A tryptophan in a loop of the target, a DUF7674 domain-containing protein from Pseudomonadota, lay against a phenylalanine, a proline and a second phenylalanine of the starting nanobody. Another tryptophan and its neighboring tyrosine formed a second aromatic patch, with acidic residues nearby. All structures and changes in binding described here were computed, and none was measured.

Target sequence: MQTNSAFYLAARARFPDFAEKADRKYFEYWDEQPRAEGAYGWFESAANALNAEMKREGDLAGCSEFFEFVDSIFASASEEVRRCIDVSFVENLFWQVPPAKAAAYWNKLPPQLQALYVGFHNRPPI

Starting nanobody: QVQLQESGGGLVQAGGSLRLSCAASGRTSEIFLVGWFRQAPGKEREFVAAIGWSNGRTYDADSVKGRFAISRDNAKNTVYLQMNSLKPEDTAVYYCAAKDNYSMSPFESRYDYWGQGTQVTVSS

Structure prediction before any mutation:
Amino acid sequence: MQTNSAFYLAARARFPDFAEKADRKYFEYWDEQPRAEGAYGWFESAANALNAEMKREGDLAGCSEFFEFVDSIFASASEEVRRCIDVSFVENLFWQVPPAKAAAYWNKLPPQLQALYVGFHNRPPI
Amino acid sequence: QVQLQESGGGLVQAGGSLRLSCAASGRTSEIFLVGWFRQAPGKEREFVAAIGWSNGRTYDADSVKGRFAISRDNAKNTVYLQMNSLKPEDTAVYYCAAKDNYSMSPFESRYDYWGQGTQVTVSS
Repeated sequence: MQTNSAFYLAARARFPDFAEKADRKYFEYWDEQPRAEGAYGWFESAANALNAEMKREGDLAGCSEFFEFVDSIFASASEEVRRCIDVSFVENLFWQVPPAKAAAYWNKLPPQLQALYVGFHNRPPI
Repeated sequence: QVQLQESGGGLVQAGGSLRLSCAASGRTSEIFLVGWFRQAPGKEREFVAAIGWSNGRTYDADSVKGRFAISRDNAKNTVYLQMNSLKPEDTAVYYCAAKDNYSMSPFESRYDYWGQGTQVTVSS
């Protein structure tokens, strides 16, 4: 995966229902519809959509599938896409999610992505 | 660059209200987001609220939702934090901060410009 635009399009193709939730978060923040040129900011909105799902304690399996998709991309991705995953997506996961609600989702987050989170926050969200 | 100056802090009784102002000057056309942070004695600085510089969209921390309201006056390049139903635990130094990059991230290390802070003290 070489560009954030390609990553964005792949995520939308594989997870259309989740992408709709992320688009709503993006619209809430920026008052515009996302485009491939805004892919970096869209993954921030994707993290916030997941955080809302965690607060509802919903769709653990779907969230886990999305985590695995992101993990599968990270290992061979360009520096651009790795930075997007690290800073735009992972850094923003679990924001304002109570630790008790975060635990199940954290346990599904692949170890590589967990390491990125701890690298920024210096502690797990649980 | 961008300069930020807070004002409006002070002493207030619990249950009272206060309005903080943050005046922005310099290259204000570069601003994407303005936010408020606060730091209570012995605690880490925490996110309070933010507003989109051009679109006026607002975002609140859960701890102040329903009590605090952030707003912007376009003509004055000024952001306000209206604080209602104040509690002693709202006692802190309040900081205005701005970023010139495309992100809604609430983490202080992601904000580029900072004011000097204004003290808010809520007595019981």

Residues are numbered sequentially along each chain, with no antibody numbering scheme.

## Step 1: Y59G

The predicted effect of Y59G, in CDR2, on binding was strongly detrimental. The binder's Y59 had rested against target Y29, and with glycine in its place the complex could not be modelled reliably. Removing the whole ring probably took away an important aromatic contact, though added backbone flexibility may have contributed. The starting nanobody remained the working design.

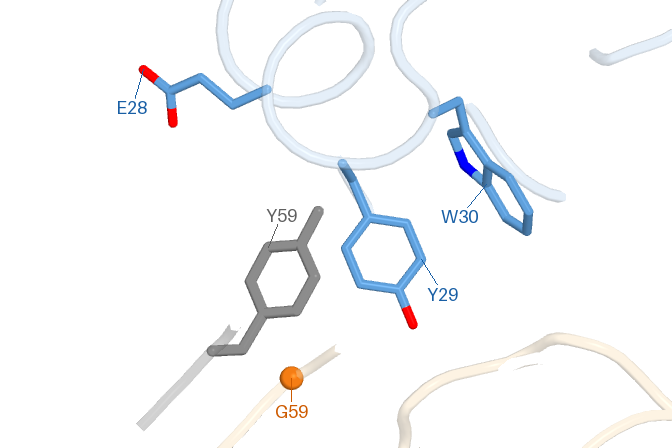
Y59G beside target E28, Y29 and W30, with the old side chain in gray, the new residue in orange and the target's residues in blue. These views use one predicted model apiece and draw its polar contacts as dashes; some don't hold up in repeat predictions, and the text doesn't count them.

## Step 2: S103V

When S103V was introduced into CDR3, predicted binding held steady. Serine had hydrogen-bonded to target E44, whereas valine, which has no hydroxyl, only grazed target Y40. The backbone bonds from binder M104 and S105 to E44 also disappeared. Elsewhere, binder D62 gained a hydrogen bond to target Q96 and binder R110 settled against target F120, which may have offset those losses. Serine was retained.

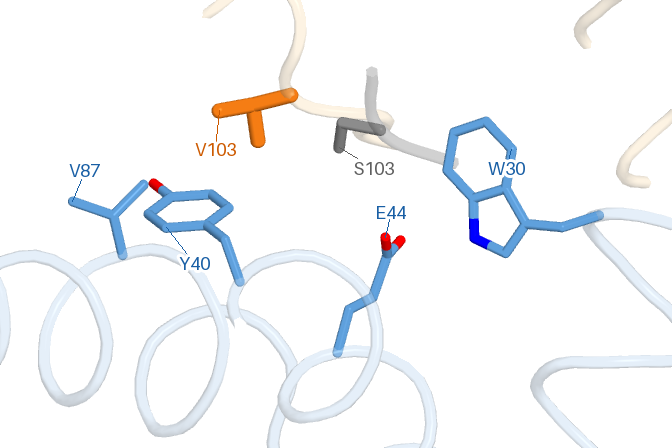
S103V with target W30, Y40, E44 and V87.

## Step 3: G52N

For G52N, in CDR2, the computed verdict was stabilizing for binding. Glycine had made no consistent contact, while asparagine reached just far enough to brush target Y29 and W30. Binder S105 lost its backbone bond to target E44. The new side chain may have filled spare room beside the two rings, but such light contact explained little. G52N entered the working design.

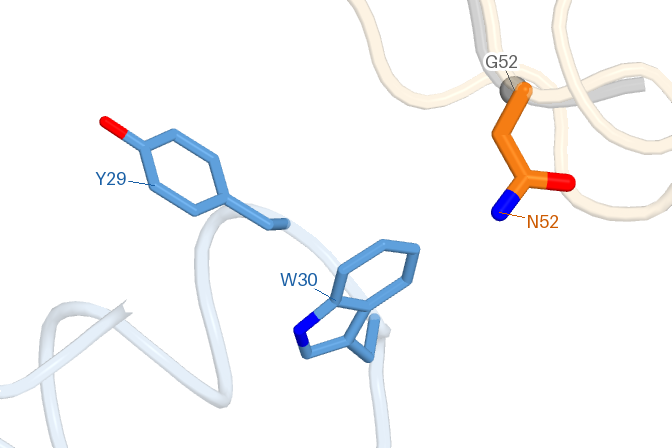
G52N beside target Y29 and W30.

## Step 4: P106D

P106D, in CDR3, was predicted to weaken binding severely. The proline had lain against target W95, and the aspartate variant yielded no trustworthy binding arrangement. Proline both stiffens a loop and offers a nonpolar face to an indole ring. Aspartate probably sacrificed both advantages while bringing a charge to a hydrophobic surface. Proline stayed.

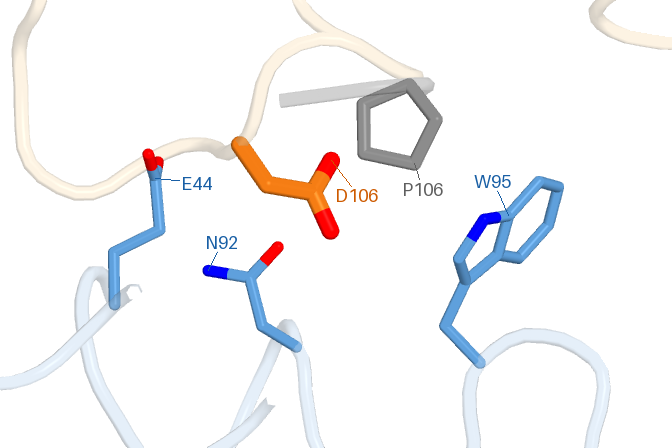
P106D, laid onto the earlier design's pose, with target E44, N92 and W95.

## Step 5: F32Y, R57E, S103R and F107Y

With F32Y in CDR1, R57E in CDR2, and S103R and F107Y in CDR3, modelled affinity was far lower than that of the working design. Binder F32 had touched target W30, R57 had leaned on Y29 and formed a salt bridge with D31, S103 had bonded to E44, and F107 had nestled among E91, N92, W95, F120 and H121. The variant could not be placed with confidence.

Reversing the charge beside D31, crowding the serine's position or adding a hydroxyl to an enclosed ring could each have done harm. No single change could be blamed, and none was kept.

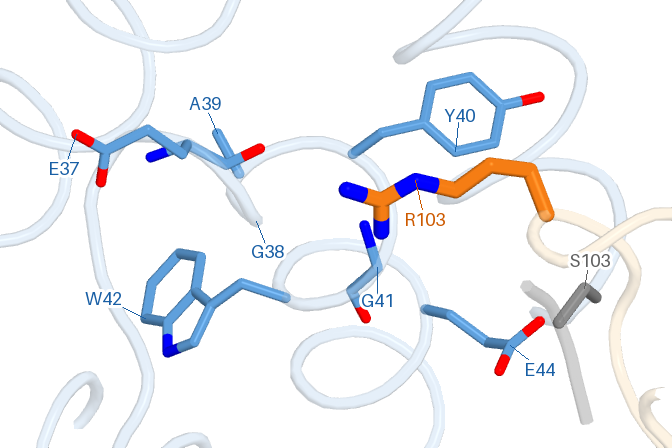
S103R, laid onto the earlier design's pose, with target E37, G38, A39, Y40, G41, W42 and E44.

## Step 6: N52G, K99S, N101D and M104I

The combined effect of N52G in CDR2 and K99S, N101D and M104I in CDR3 was predicted to be highly detrimental. Returning to glycine removed the light contact with target Y29 and W30. Isoleucine at 104 still met both rings but lacked methionine's backbone bond to target E44. Positions 99 and 101 had no lasting target contact before or after.

Binder F32 also left W30, N55 lost its bond to the W30 backbone, and S103 lost its bond to E44. The interface seemed to have loosened broadly, although the cause could not be assigned to one change. The set was discarded.

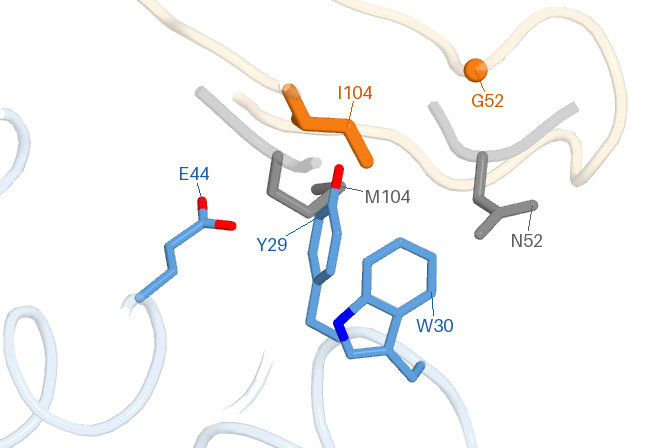
M104I and N52G with target Y29, W30 and E44.

## Step 7: D100V

With D100V placed in CDR3, computed binding stayed about the same. Neither side chain engaged the target consistently. Binder S105 regained its backbone bond to target E44 and added a hydrogen bond to E91, while binder N55 lost its bond to the backbone of target W30. The position appeared not to need its negative charge, but the change was not carried forward.

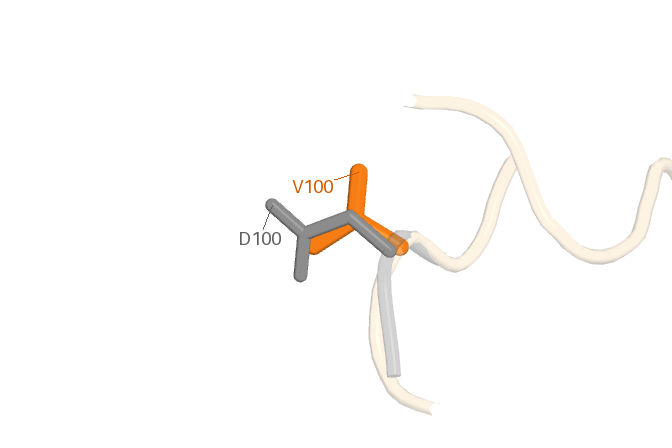
D100V, with no target residue close enough to be drawn.

## Step 8: F32Y

Taken alone, F32Y in CDR1 was judged neutral for predicted binding. Phenylalanine had rested on target W30, and tyrosine did not maintain that contact, suggesting that it contributed little here. The result also made F32Y an unlikely sole cause of the decline in step 5. The working design kept phenylalanine.

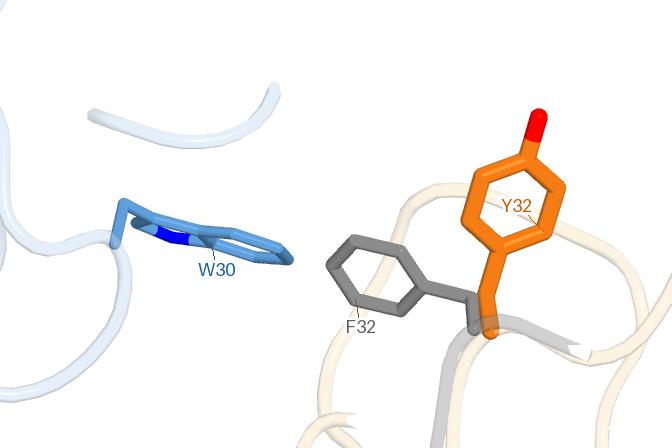
F32Y beside target W30.

## Step 9: F107D

F107D, in CDR3, was predicted to weaken binding greatly. The phenylalanine had occupied a pocket lined by target E91, N92, W95, F120 and H121, and no dependable pose emerged with aspartate. A short carboxylate could hardly replace a ring among these aromatic walls, and it would probably be repelled by E91. Phenylalanine was retained.

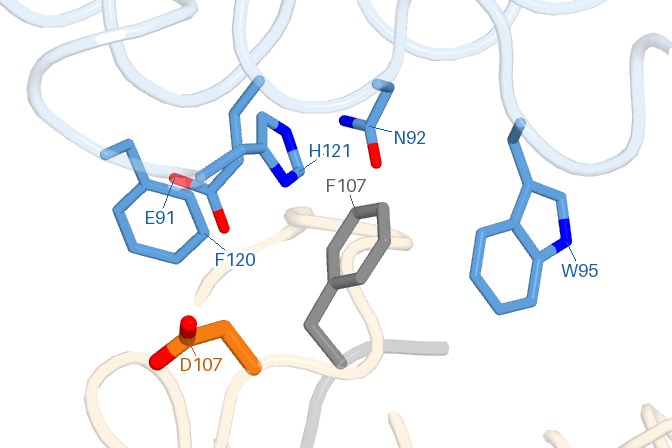
F107D with target E91, N92, W95, F120 and H121.

## Step 10: K99L

The modelled affinity of the K99L variant, altered in CDR3, was lower than that of the working design. Neither lysine nor leucine made a persistent target contact, so the interface offered no explanation. The lysine may have supported the loop's shape or complemented the acidic site from a distance. It stayed in place.

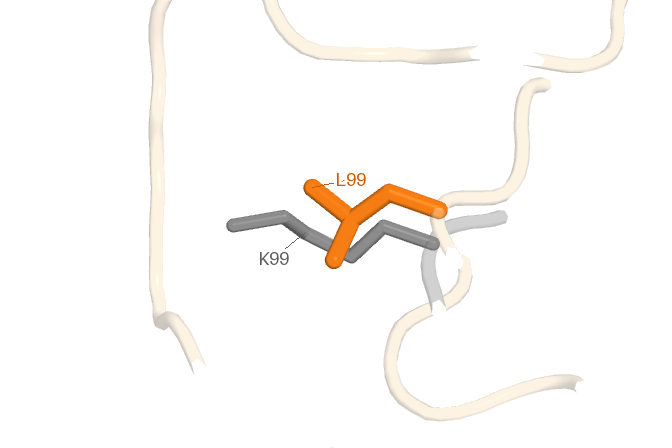
K99L, with no target residue near enough to be shown.

## Step 11: Y102I

The predicted effect of Y102I, in CDR3, was neutral. Isoleucine lay against target W30 as tyrosine had, and binder S105 picked up a hydrogen bond to target E91. An aliphatic side chain apparently served this contact about as well as a ring. The working design was left as it was.

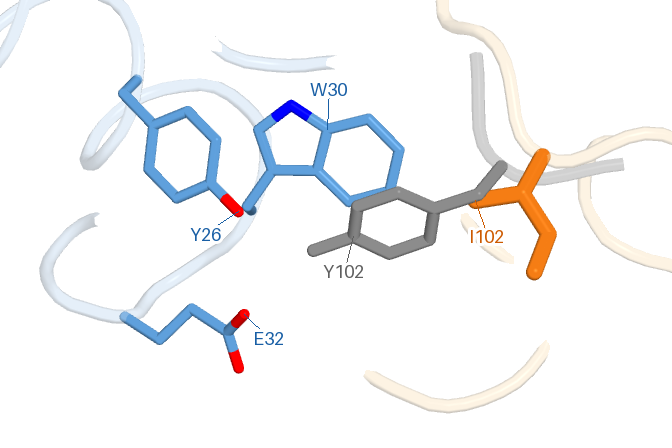
Y102I with target Y26, W30 and E32.

## Step 12: L33Q

When L33Q was introduced into CDR1, predicted binding improved. Leucine had not engaged the target, but glutamine formed a hydrogen bond with target Y29. Binder F32 and N52 also closed onto that tyrosine, and N55 bonded to its backbone. In exchange, binder S103 lost its bond to target E44 and M104 parted from target W30. The longer, polar side chain seemed to help gather CDR1 and CDR2 around Y29. L33Q joined G52N in the working design.

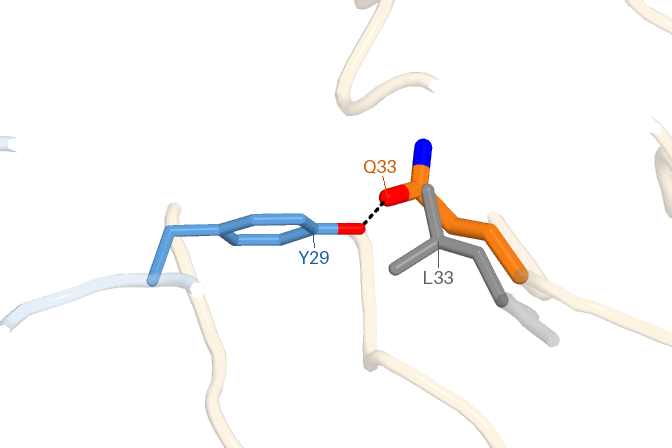
L33Q beside target Y29.

## Step 13: Q33R

For Q33R, at the same CDR1 position, the computed verdict was strongly destabilizing for binding. Glutamine had hydrogen-bonded to target Y29, whereas the arginine variant had no credible modelled pose. Arginine can also donate hydrogen bonds, so its greater length or its charge was the likelier problem in a space shared with several binder residues. Glutamine was kept.

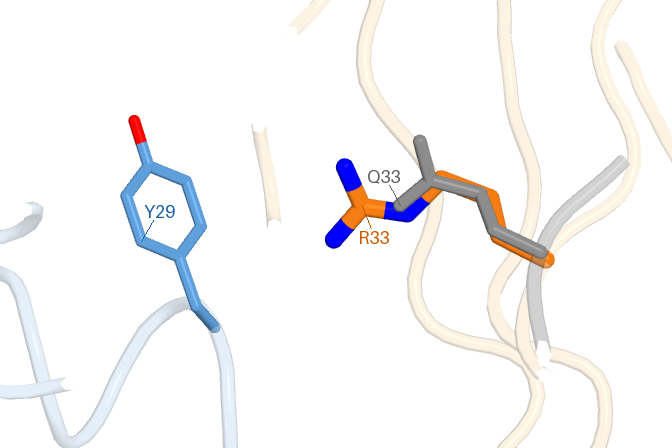
Q33R beside target Y29.

## Step 14: Y102K

Y102K, in CDR3, was predicted to strengthen binding. Lysine preserved the contact with target W30, while binder F32 drew away from both Y29 and W30. Since tyrosine and isoleucine had performed alike, the positive charge was a plausible source of the gain: it could favor both the indole ring and the nearby acidic residues. No new salt bridge appeared at this step to confirm that. Y102K was carried forward.

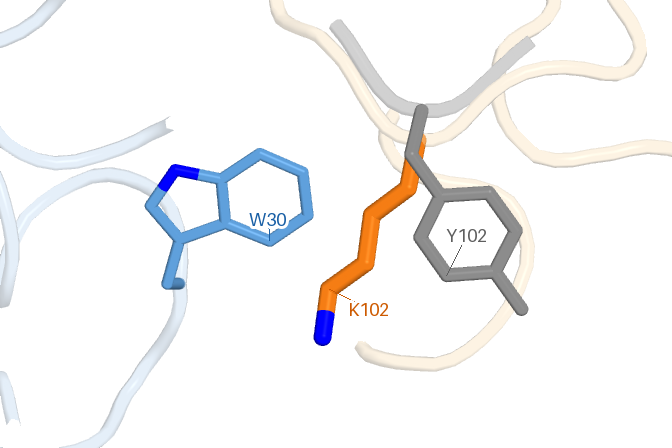
Y102K beside target W30.

## Step 15: F32Y, R57N, D100V and S109A

With F32Y in CDR1, R57N in CDR2, and D100V and S109A in CDR3, modelled affinity was higher than that of the working design. Binder Y32 restored a contact with target W30. N57 exchanged arginine's salt bridge to target D31 for a hydrogen bond, kept the contacts with the E28 backbone and with Y29, and added a bond to the Y29 backbone.

Alanine at 109 sat against target F120, which serine had only skimmed, and binder R110 gained contact with target V87. V100 remained clear of the target. F32Y and D100V had each been neutral in an earlier design, which hinted at R57N or S109A, but neither was tested alone. All four changes were adopted.

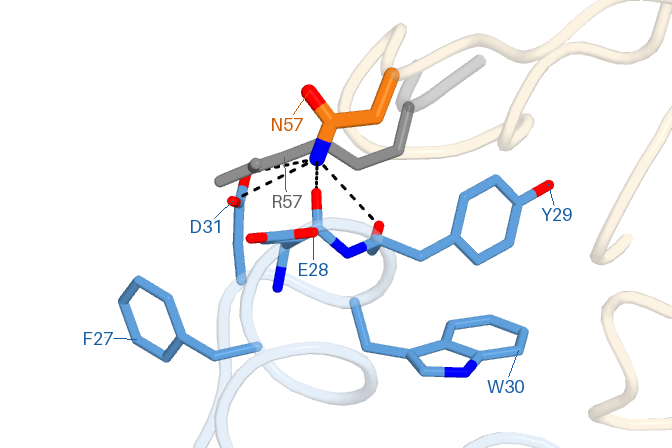
R57N with target F27, E28, Y29, W30 and D31.

## What the target wants

The design from step 15 was the best overall, with a confidently modelled interface and predicted binding far stronger than at the start. It carried F32Y, L33Q, G52N, R57N, D100V, Y102K and S109A.

Final sequence: QVQLQESGGGLVQAGGSLRLSCAASGRTSEIYQVGWFRQAPGKEREFVAAINWSNGNTYDADSVKGRFAISRDNAKNTVYLQMNSLKPEDTAVYYCAAKVNKSMSPFEARYDYWGQGTQVTVSS

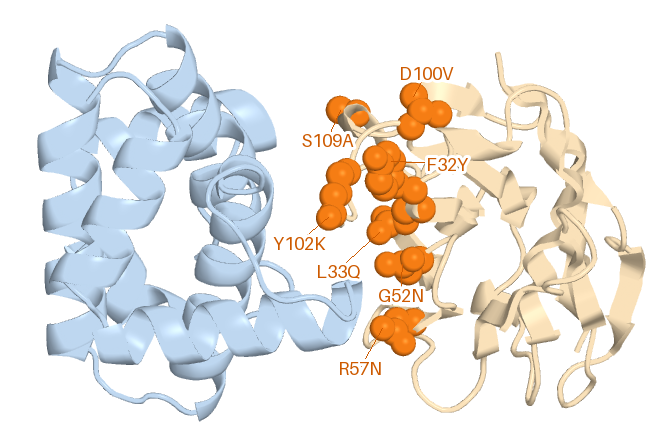
The whole final complex, with the target in pale blue, the binder in pale orange and the side chains that differ from the start as orange spheres.

The predictions favored nonpolar cover for target W95, supplied by binder P106, F107 and framework F47, with the F107 ring filling the pocket that extends to F120 and H121. Around target Y29 they favored an aromatic ring at binder position 59 and neutral amides at 33 and 52. In the final model, binder N52, N55 and N57 all bonded to the target backbone between E28 and W30.

Beside target W30, lysine was preferred at binder position 102, where it ultimately also formed a hydrogen bond with target Y26 and a salt bridge with E32. Binder positions 32, 100 and 103 tolerated the single changes tried, and neither the S103 bond to E44 nor the salt bridge to D31 appeared essential.

The predictions argued against aspartate at binder positions 106 and 107, glycine at 59 and arginine at 33. They also favored keeping K99 over leucine, even though it made no steady contact with the target.